# Substitutions in an antibody Fv against a DUF2058 family protein from Moraxellaceae

Target, DUF2058 family protein: CIRDRASIIQMIKQHKIVDFAGDVAYQFIDENKIKKVYLSQQVYNALVTGSLVIAKDQDQYAYLPKALAEKIDQKMKGFILINNAEKNEQTTDEEDPYAVYVIPDDLMW

Starting antibody Fv, with residues numbered sequentially along each chain: VH: QVQLQESGPGLVKPSETLSLTCTVSGYSITDEAFWNWIRQPFGKGLEWMGYIDDNGITNFNPSLKNRVTISRDTSKNQFSLKLSSVTAADTAVYYCARGRGATSFDYWGQGTTVTVSS VL: DIQMTQSPSSLSASVGDRVTITCRASQDIHKYVNWYQQKPGKAPKLLIYYTNFLRSGVPSRFSGSGSGTDYTFTISSLQPEDIATYFCQQGYSSPPTFGGGTKLEIK

Structure prediction before any mutation:
């Protein structure tokens, strides 16, 4: 478990997308709180379609390809926070009518 | 702005050790990144040699058969390559490069030519 | 090691032409392909990462696409300053490996 965790952290560092910041608002739930990040249009579109996922490493978010997320989950669960490939698009944020965000079904039932 | 600059001897005799240094400015080598050496023989493709990362962890191309050592000097913001037991096949342009994001190489030094000749 | 087979090895085109360069990986690289431009006597310059993400400051005439083992780099309207050798590189598995390059010339 300790070796697997260190291996996963190194995999995230190597493969994550770093040019993610931009003007497009994206909201999601983390520990029962709504979080808002500002992304480039390319990263936003990839999150909505599910080709990228959000992972959480120690209170920092990382944007990873879906294929890497699957590999991480095989080694150890608990790193992948948002995976929209398995969910429908959500309604837009009322405070930002051009934003699209996903609320996990288990939080909004 | 991030800049990388290679330095070291341009001529090395066969069987000796090739030694190069990369000086980094505009970014600390202890901030998140991978610090790579990549070489290009004249008229040929690029070959990744290895890295040292921001935590001092190294990884080397197995094709170089343990001839490669990469180290760093954080006080000078530099990292260095040693390639032992060189032959004419090691004649190339040597680049240092920063790796960040999707295992890409986003900043490169200008390159330095190293010739292995008796 | 993952082999990257790049084609064509050389290409001649006119200003304004659409140029397409392809890379085939010996196994699935899950969109971890990066594209570089290298002018004579200069270091490679990263243009595109993770298949289709343009690096900041790269003109929009450059684009990339693909999945699995097959990837494409496109210049939509060739400009005189695009004379260079172009390389693909996979970043999925260590060691990262490069294609053999495509030398692009203007007719």
């Amino acid at each position: 478990c300790i070796r697997d965790r260190a291996s996963i952290i190194q995999m995230i560092k190597q493969h994550k997308i770093v040019d993610f910041a931009g003007d497009v608002a994206y909201q999601f739930i983390d520990e029962n709180k709504i979080k808002k990040v500002y992304l480039s249009q390319q990263v936003y579109n990839a999150l909505v379609t599910g080709s990228l996922v959000i992972a959480k490493d120690q209170d920092q978010y990382a944007y990873l390809p879906k294929a890497l997320a699957e590999k991480i989950d095989q080694k150890m669960k608990g790193f992948i926070l948002i995976n929209n490939a398995e969910k429908n698009e959500q309604t837009t944020d009322e405070e930002d009518p051009y934003a699209v965000y996903v609320i996990p079904d288990d939080l909004m039932w | 702005q991030v800049q990388l600059q290679e330095s070291g001897p341009g001529l090395v005799k066969p069987s000796e050790t090739l030694s190069l240094t990369c000086t980094v400015s505009g970014y600390s080598i202890t901030d998140e990144a991978f610090w790579n050496w990549i070489r290009q023989p004249f008229g040929k493709g690029l070959e990744w040699m290895g890295y040292i990362d921001d935590n001092g962890i190294t990884n080397f191309n197995p094709s170089l058969k343990n001839r490669v050592t990469i180290s760093r000097d954080t006080s000078k913001n530099q990292f260095s390559l040693k390639l032992s037991s060189v032959t004419a096949a090691d004649t190339a342009v040597y680049y240092c490069a920063r790796g960040r994001g999707a295992t890409s190489f986003d900043y490169w030094g200008q390159g330095t030519t190293v010739t292995v000749s008796s | 090691d993952i082999q990257m087979t790049q084609s064509p090895s050389s290409l001649s085109a006119s200003v304004g032409d659409r140029v397409t360069i392809t890379c085939r990986a010996s196994q699935d690289i899950h969109k971890y392909v990066n594209w570089y431009q290298q002018k004579p006597g200069k270091a490679p310059k990263l243009l595109i990462y993770y298949t289709n993400f343009l690096r900041s400051g790269v003109p929009s005439r450059f684009s990339g696409s693909g999945s699995g083992t097959d990837y494409t780099f496109t210049i939509s309207s060739l400009q005189p300053e695009d004379i260079a050798t172009y390389f693909c590189q996979q970043g999925y598995s260590s060691p990262p490996t490069f294609g053999g390059g495509t030398k692009l010339e203007i007719k």

The structures described here are predictions, and each verdict on binding was computed from the interfaces they show; nothing was measured.

## CDR-H3 and the light-chain edge

The first design carried the heavy-chain substitution T103R. In the parent sequence, T103 sat in CDR-H3 and bonded to target Q14 twice, backbone to backbone and from its side chain to the Q14 backbone. The result was a predicted loss, and T103 was kept. The model did not place R103 reliably, so no new contacts can be described. Arginine is larger than threonine and positively charged, which may suit poorly a site that already holds target K13 and K16.

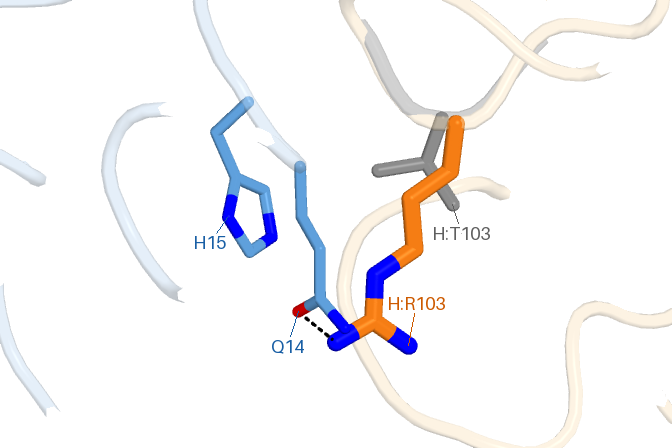
Close-up of heavy-chain T103R with target residues Q14 and H15; the old side chain is gray, the new one orange and the target blue. Each close-up shows one of several predicted models, with close polar atoms joined by dashes; the text counts only contacts that most of the models share.

The next design combined two light-chain substitutions, Y49F+F53H. Framework residue Y49 hydrogen-bonded to target D19 and packed against it, while F53 in CDR-L2 packed on target Q42 and V43. The pair was expected to be a weaker binder than the parent sequence, which stayed as it was. Neither new side chain was modelled with confidence. Phenylalanine lacks the hydroxyl that tyrosine can offer D19, and histidine is more polar than phenylalanine, but the pair does not show which change mattered.

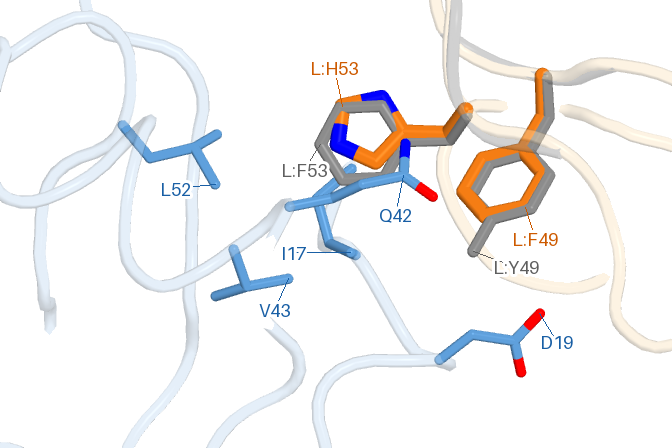
Close-up of light-chain Y49F+F53H, laid onto the parent pose, with target residues I17, D19, Q42, V43 and L52.

Heavy-chain A102S came next. A102, also in CDR-H3, paired backbone to backbone with target K16. The computed outcome was essentially unchanged, and the parent sequence retained A102. The binder's pose shifted, and S102 paired through its backbone with both Q14 and K16, while its side chain bonded to the K16 backbone. Serine is nearly as small as alanine, which may be why it was tolerated; the added bonds brought no predicted benefit.

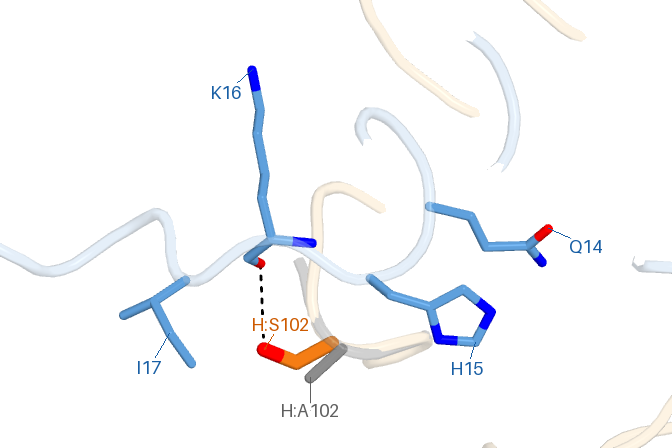
Close-up of heavy-chain A102S, with the old binder laid onto the new pose, and target residues Q14, H15, K16 and I17.

## CDR-H2, CDR-H1 and CDR-L2

Heavy-chain D53Y altered CDR-H2. D53 formed a salt bridge with target K13 and a hydrogen bond to target Q10. This substitution was predicted to destabilize the complex strongly, so D53 remained in the parent sequence. No dependable position was found for Y53. The likely cost is electrostatic: tyrosine has no negative charge to pair with K13.

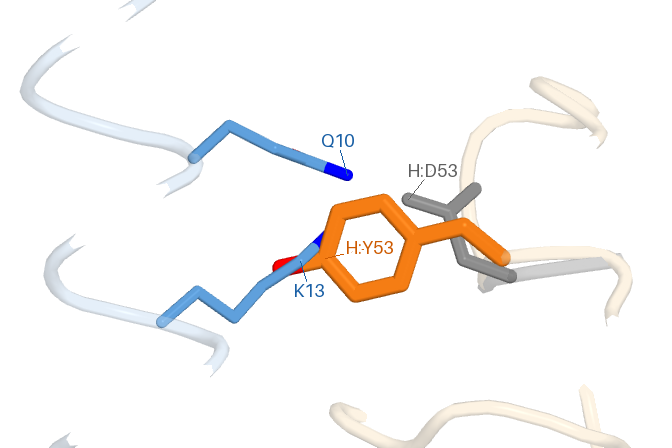
Close-up of heavy-chain D53Y, laid onto the parent pose, with target residues Q10 and K13.

Light-chain F53L returned to the CDR-L2 residue that packed on target Q42 and V43, this time as a single substitution. A large predicted loss followed, and F53 was retained. The modelled placement of L53 was too uncertain to read contacts from. Because leucine is itself nonpolar, the loss suggests that hydrophobic character alone is not enough here and that the aromatic ring matters.

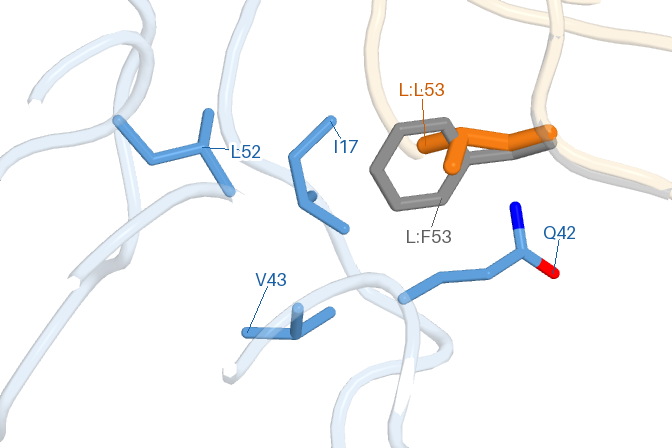
Close-up of light-chain F53L, laid onto the parent pose, with target residues I17, Q42, V43 and L52.

In CDR-H1, heavy-chain F34I replaced a phenylalanine that packed against target Q10, K13 and Q14. The design was expected to be a weaker binder, and the parent sequence did not change. I34 still packed on Q14 but no longer on Q10 or K13. The smaller, non-aromatic side chain probably covers too little of this helical surface.

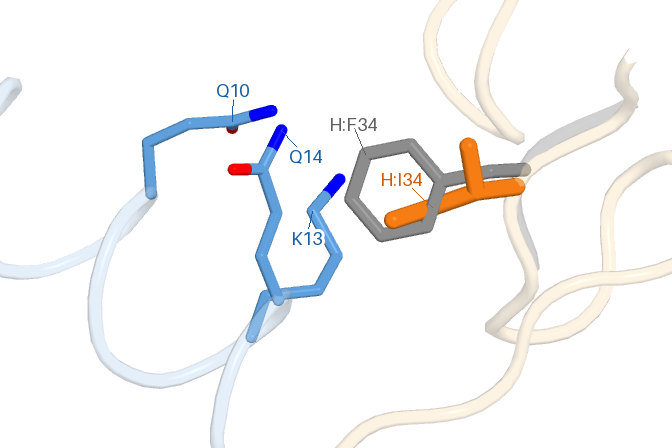
Close-up of heavy-chain F34I with target residues Q10, K13 and Q14.

Light-chain Y50K changed a CDR-L2 tyrosine that packed on target I17 and P65. It gave a predicted loss, leaving Y50 in place. The model offered no trustworthy position for K50. Lysine brings a charge and no ring, a plausible mismatch for two nonpolar target residues.

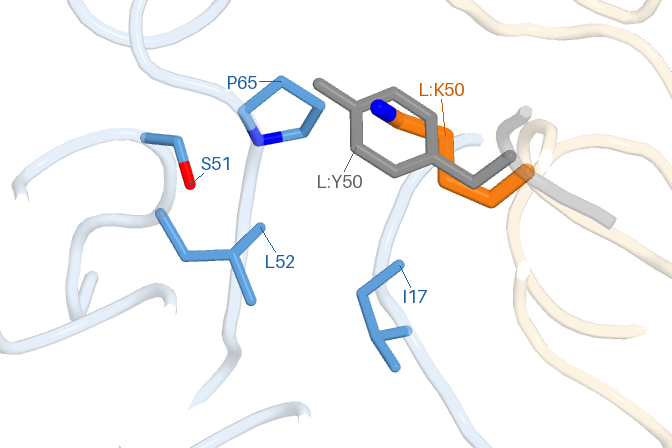
Close-up of light-chain Y50K with target residues I17, S51, L52 and P65.

## The glycine of CDR-H3

Heavy-chain G101M placed a long, nonpolar side chain where the parent sequence had none. G101 lay at the margin of target Q14, K16 and V18, making only slight contact with them. The substitution was predicted to destabilize the complex by a wide margin, and G101 was kept. M101 could not be positioned with confidence. Crowding is the simplest inference, since glycine leaves space that methionine would have to fill.

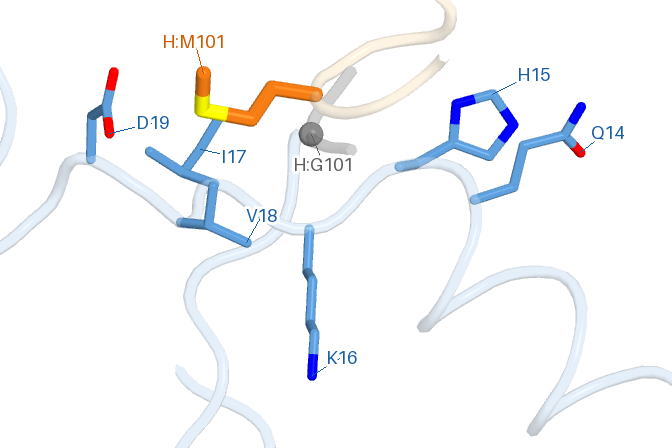
Close-up of heavy-chain G101M with target residues Q14, H15, K16, I17, V18 and D19.

Heavy-chain G101R tested the same glycine, with its slight contacts to Q14, K16 and V18, using a long side chain that is charged instead of nonpolar. Again the predicted loss was large, and the parent sequence stood. R101 likewise had no reliable placement. As a nonpolar and a charged side chain both fared badly, size is a likelier common cause than charge.

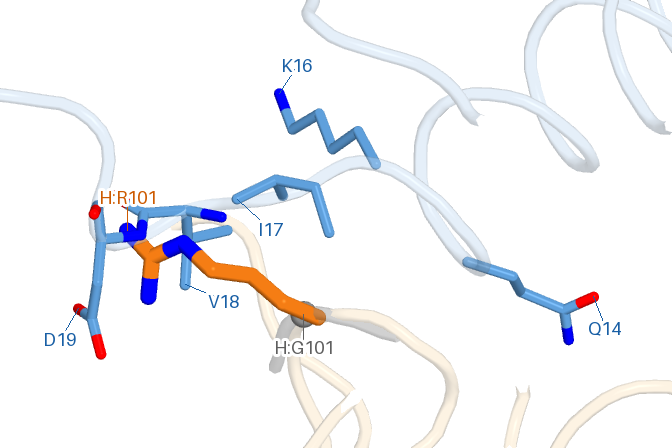
Close-up of heavy-chain G101R, laid onto the parent pose, with target residues Q14, K16, I17, V18 and D19.

## CDR-L2 and CDR-L3 around I17 and H15

The next design joined heavy-chain N55S to light-chain Y50W. N55, in CDR-H2, made only marginal contact with target K13; Y50 packed on target I17 and P65. Together they produced a predicted gain, and both were carried forward into the parent sequence. S55 still scarcely met K13, whereas W50 packed on S51 and L52 as well as I17 and P65. Light-chain F53 also reached I17, and the backbone of light-chain G91 hydrogen-bonded to target H15. Tryptophan's larger aromatic surface may have helped, but the pair does not separate its effect from that of N55S.

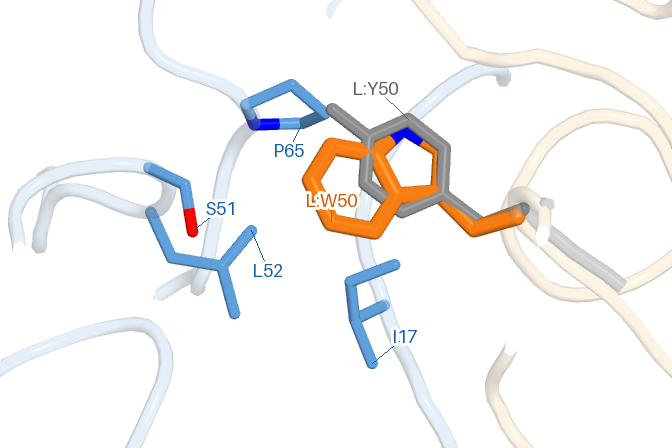
Close-up of light-chain Y50W with target residues I17, S51, L52 and P65.

Light-chain G91A altered CDR-L3 at the residue whose backbone had bonded to target H15. The design was expected to be a stronger binder, and A91 joined the parent sequence. The contacts do not readily explain this. A91 only skirted H15, and heavy-chain T103 lost its bonds and packing to Q14. Heavy-chain R100 came near the like-charged K16, while the side chain of light-chain Y49 gained a bond to the V18 backbone.

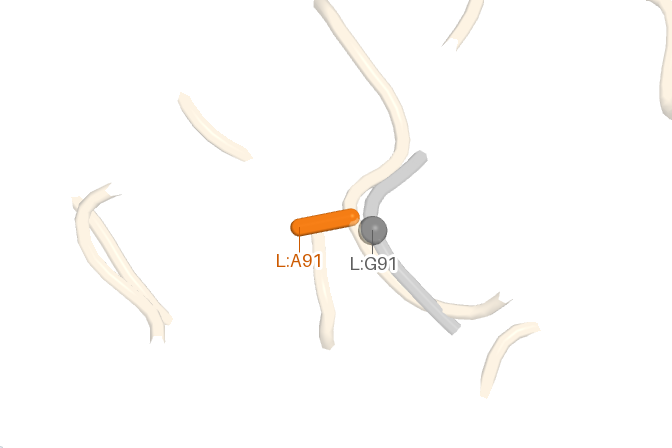
Close-up of light-chain G91A; no target residue is close enough to be drawn.

Light-chain W50Y reversed one earlier substitution, at a residue now packing on target I17, S51, L52 and P65. The prediction barely moved, so W50 was retained. Y50 packed on I17 and P65 only, and light-chain Y32 lost its packing on P65, but light-chain R55 gained a salt bridge with target D19. Both side chains are aromatic, which may explain why either was accepted.

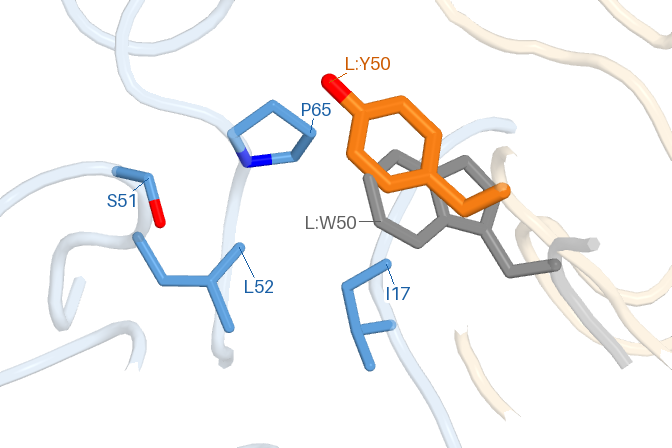
Close-up of light-chain W50Y with target residues I17, S51, L52 and P65.

## CDR-H3 beside the target helix

Heavy-chain A102S+T103R changed two neighbours. A102 paired through its backbone with target K16, and T103 now only grazed target V18 and D19. The double substitution carried a large predicted loss and was not adopted. The pose shifted: S102 paired with Q14 through its backbone, while R103 bonded to Q14 and to the backbones of target D106 and L107, formed a salt bridge with target D106 and packed on target W109. Heavy-chain Y51 and N59 also reached W109. Light-chain Y32, however, lost its contacts with H15 and P65, a possible reason why the many new contacts did not help.

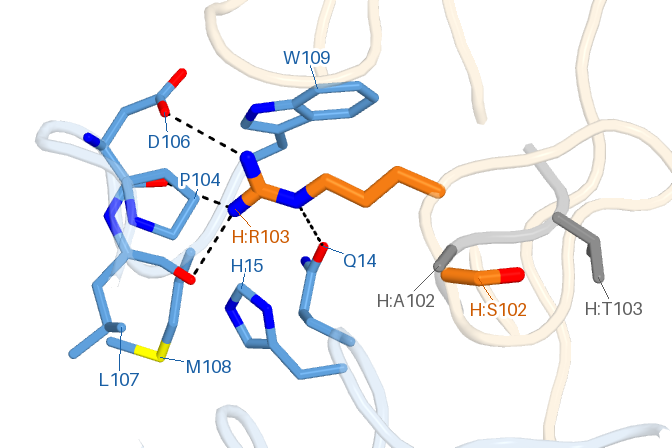
Close-up of heavy-chain A102S+T103R, with the old binder laid onto the new pose, and target residues Q14, H15, P104, D106, L107, M108 and W109.

Heavy-chain T103R was then tried alone in the same parent sequence, where T103 just brushed V18 and D19. It too was predicted to destabilize the complex severely, and T103 stayed. The shifted pose was much the same, with R103 engaging Q14, D106, L107 and W109 and light-chain Y32 again losing H15 and P65. A102S was therefore not needed for a large loss.

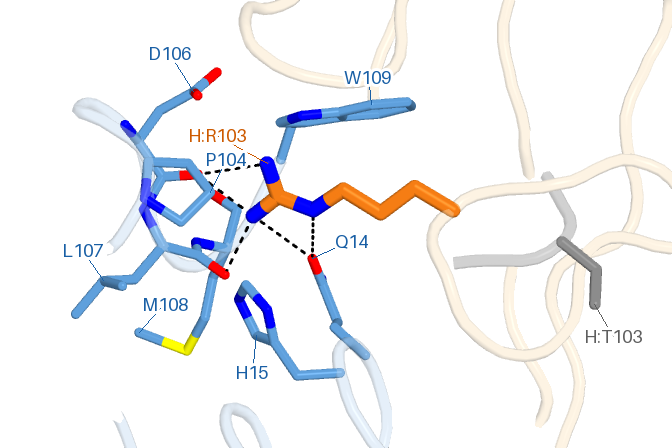
Close-up of heavy-chain T103R, with the old binder laid onto the new pose, and target residues Q14, H15, P104, D106, L107, M108 and W109.

## CDR-L1, CDR-H3 and CDR-L2

Light-chain H30V replaced a CDR-L1 histidine that packed on target A67. A predicted gain resulted, and V30 entered the parent sequence. V30 touched A67 and P65 only lightly, and heavy-chain R100 no longer sat close to the like-charged K16. A nonpolar side chain may suit these nonpolar neighbours better than histidine, though the thin contact makes that tentative.

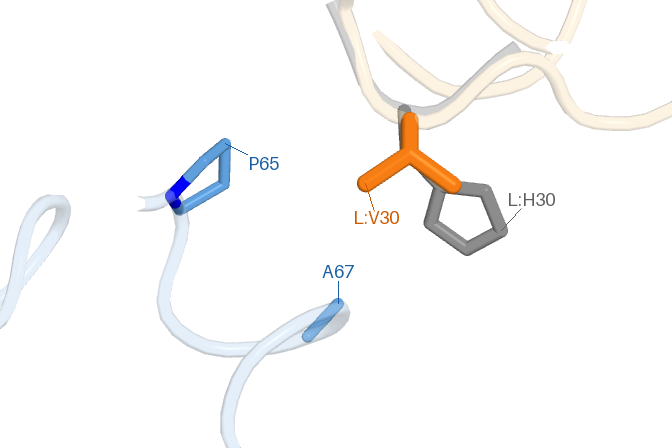
Close-up of light-chain H30V with target residues P65 and A67.

Heavy-chain T103R was repeated in this new background, where T103 still made only faint contact with V18 and D19. The design was expected to be a weaker binder, and T103 was kept. R103 packed on Q14 and bonded to it through both backbone and side chain. These contacts do not account for the loss; added positive charge near K13 and K16 remains a possible cause.

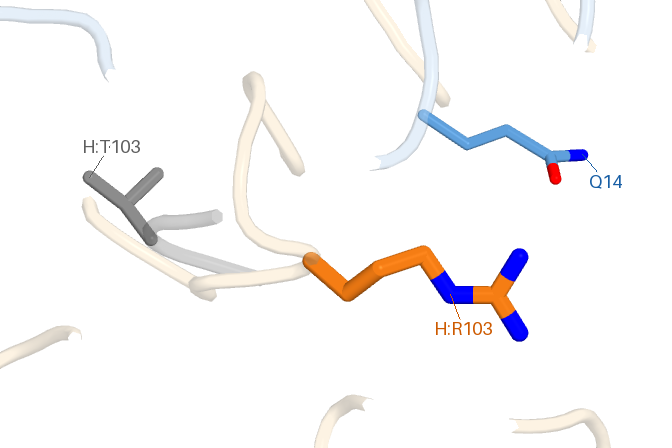
Close-up of heavy-chain T103R, with the old binder laid onto the new pose, and target residue Q14.

A further design paired heavy-chain A102S with light-chain W50Y. A102 bonded to K16 through its backbone and packed on I17; W50 covered I17, S51, L52 and P65. The combination gave a predicted loss, and neither substitution was adopted. S102 kept the backbone pairing and added a side-chain bond to the K16 backbone, but its packing on I17 was gone. Y50 touched only I17 and P65. Heavy-chain Y51 and N59 gained W109, while light-chain Y92 lost its bond to target K71. Reduced nonpolar packing may have contributed, although each substitution alone had been neutral in an earlier background.

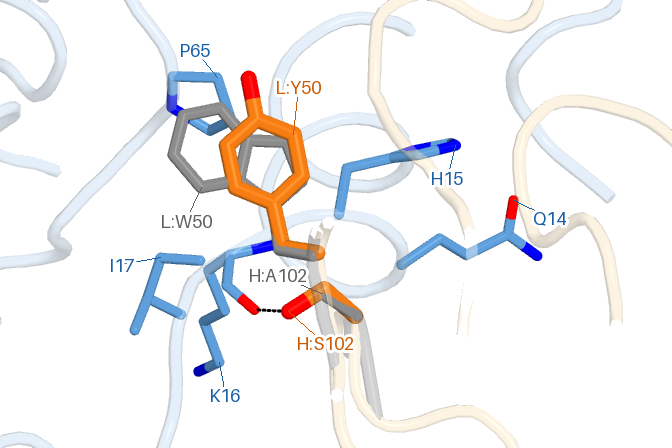
Close-up of heavy-chain A102S and light-chain W50Y, with the old binder laid onto the new pose, and target residues Q14, H15, K16, I17 and P65.

Heavy-chain T103R was also joined to light-chain W50Y, with T103 barely meeting V18 and D19 and W50 packed as before. This pair was predicted to destabilize the complex heavily, and the parent sequence was unchanged. In a shifted pose, R103 bonded to Q14 and packed on Q14 and H15, while Y50 kept only P65. Light-chain Y49 packed on I17 and the S56 backbone bonded to D19. Against that, Y32 lost its bond to the H15 backbone, Y49 its bond to the V18 backbone, and F53 its packing on I17. Those light-chain losses may explain why the pair fared worse than T103R alone.

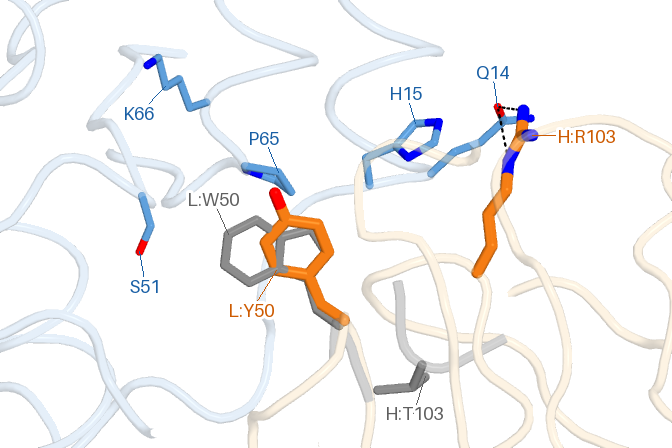
Close-up of heavy-chain T103R and light-chain W50Y, with the old binder laid onto the new pose, and target residues Q14, H15, S51, P65 and K66.

The overall best design was the one that introduced light-chain H30V. It carries heavy-chain N55S and light-chain H30V, Y50W and G91A, and is predicted to bind far more strongly than the starting Fv.

Best design: VH: QVQLQESGPGLVKPSETLSLTCTVSGYSITDEAFWNWIRQPFGKGLEWMGYIDDSGITNFNPSLKNRVTISRDTSKNQFSLKLSSVTAADTAVYYCARGRGATSFDYWGQGTTVTVSS VL: DIQMTQSPSSLSASVGDRVTITCRASQDIVKYVNWYQQKPGKAPKLLIYWTNFLRSGVPSRFSGSGSGTDYTFTISSLQPEDIATYFCQQAYSSPPTFGGGTKLEIK

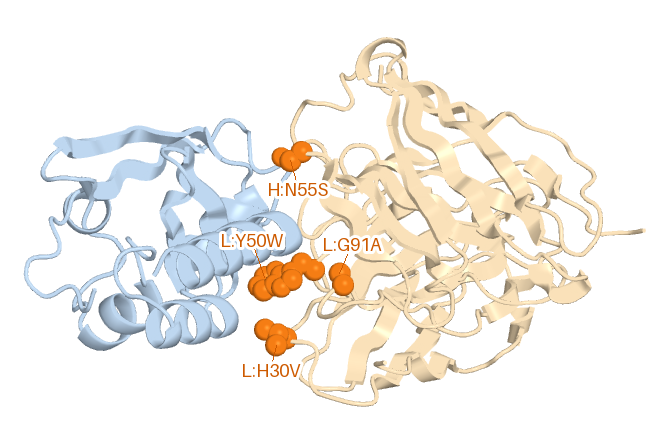
The whole final complex, with the target pale blue, the binder pale orange and the side chains that differ from the start shown as orange spheres.

## What this target wants from a binder

On the heavy-chain side, the predictions favor negative charge opposite target K13 and K16. D53 is the tested example, and tyrosine there was costly; E32 and D54 make similar salt bridges but were never varied. At position 34, phenylalanine was favored over isoleucine beside Q10, K13 and Q14.

CDR-H3 appears to need small side chains close to the target helix. G101 tolerated neither methionine nor arginine. At position 102, alanine and serine looked equivalent in the starting background, though serine was part of two less favorable pairs later. Arginine at 103 was unfavorable in every background tried, even when it gained contacts.

On the light-chain side, the predictions favor aromatic residues over the nonpolar surface around I17, L52, P65 and V43. Position 50 accepted tyrosine or tryptophan but not lysine, and any advantage of tryptophan is unproven. Phenylalanine at 53 was preferred to leucine; histidine there was tried only alongside Y49F, so its own effect is unknown. Alanine at 91 and valine at 30 were each favored as single substitutions, whereas N55S was never separated from Y50W. Finally, new contacts are a poor guide by themselves: designs that gained them while light-chain Y32 lost its hold on H15 were predicted to be much weaker.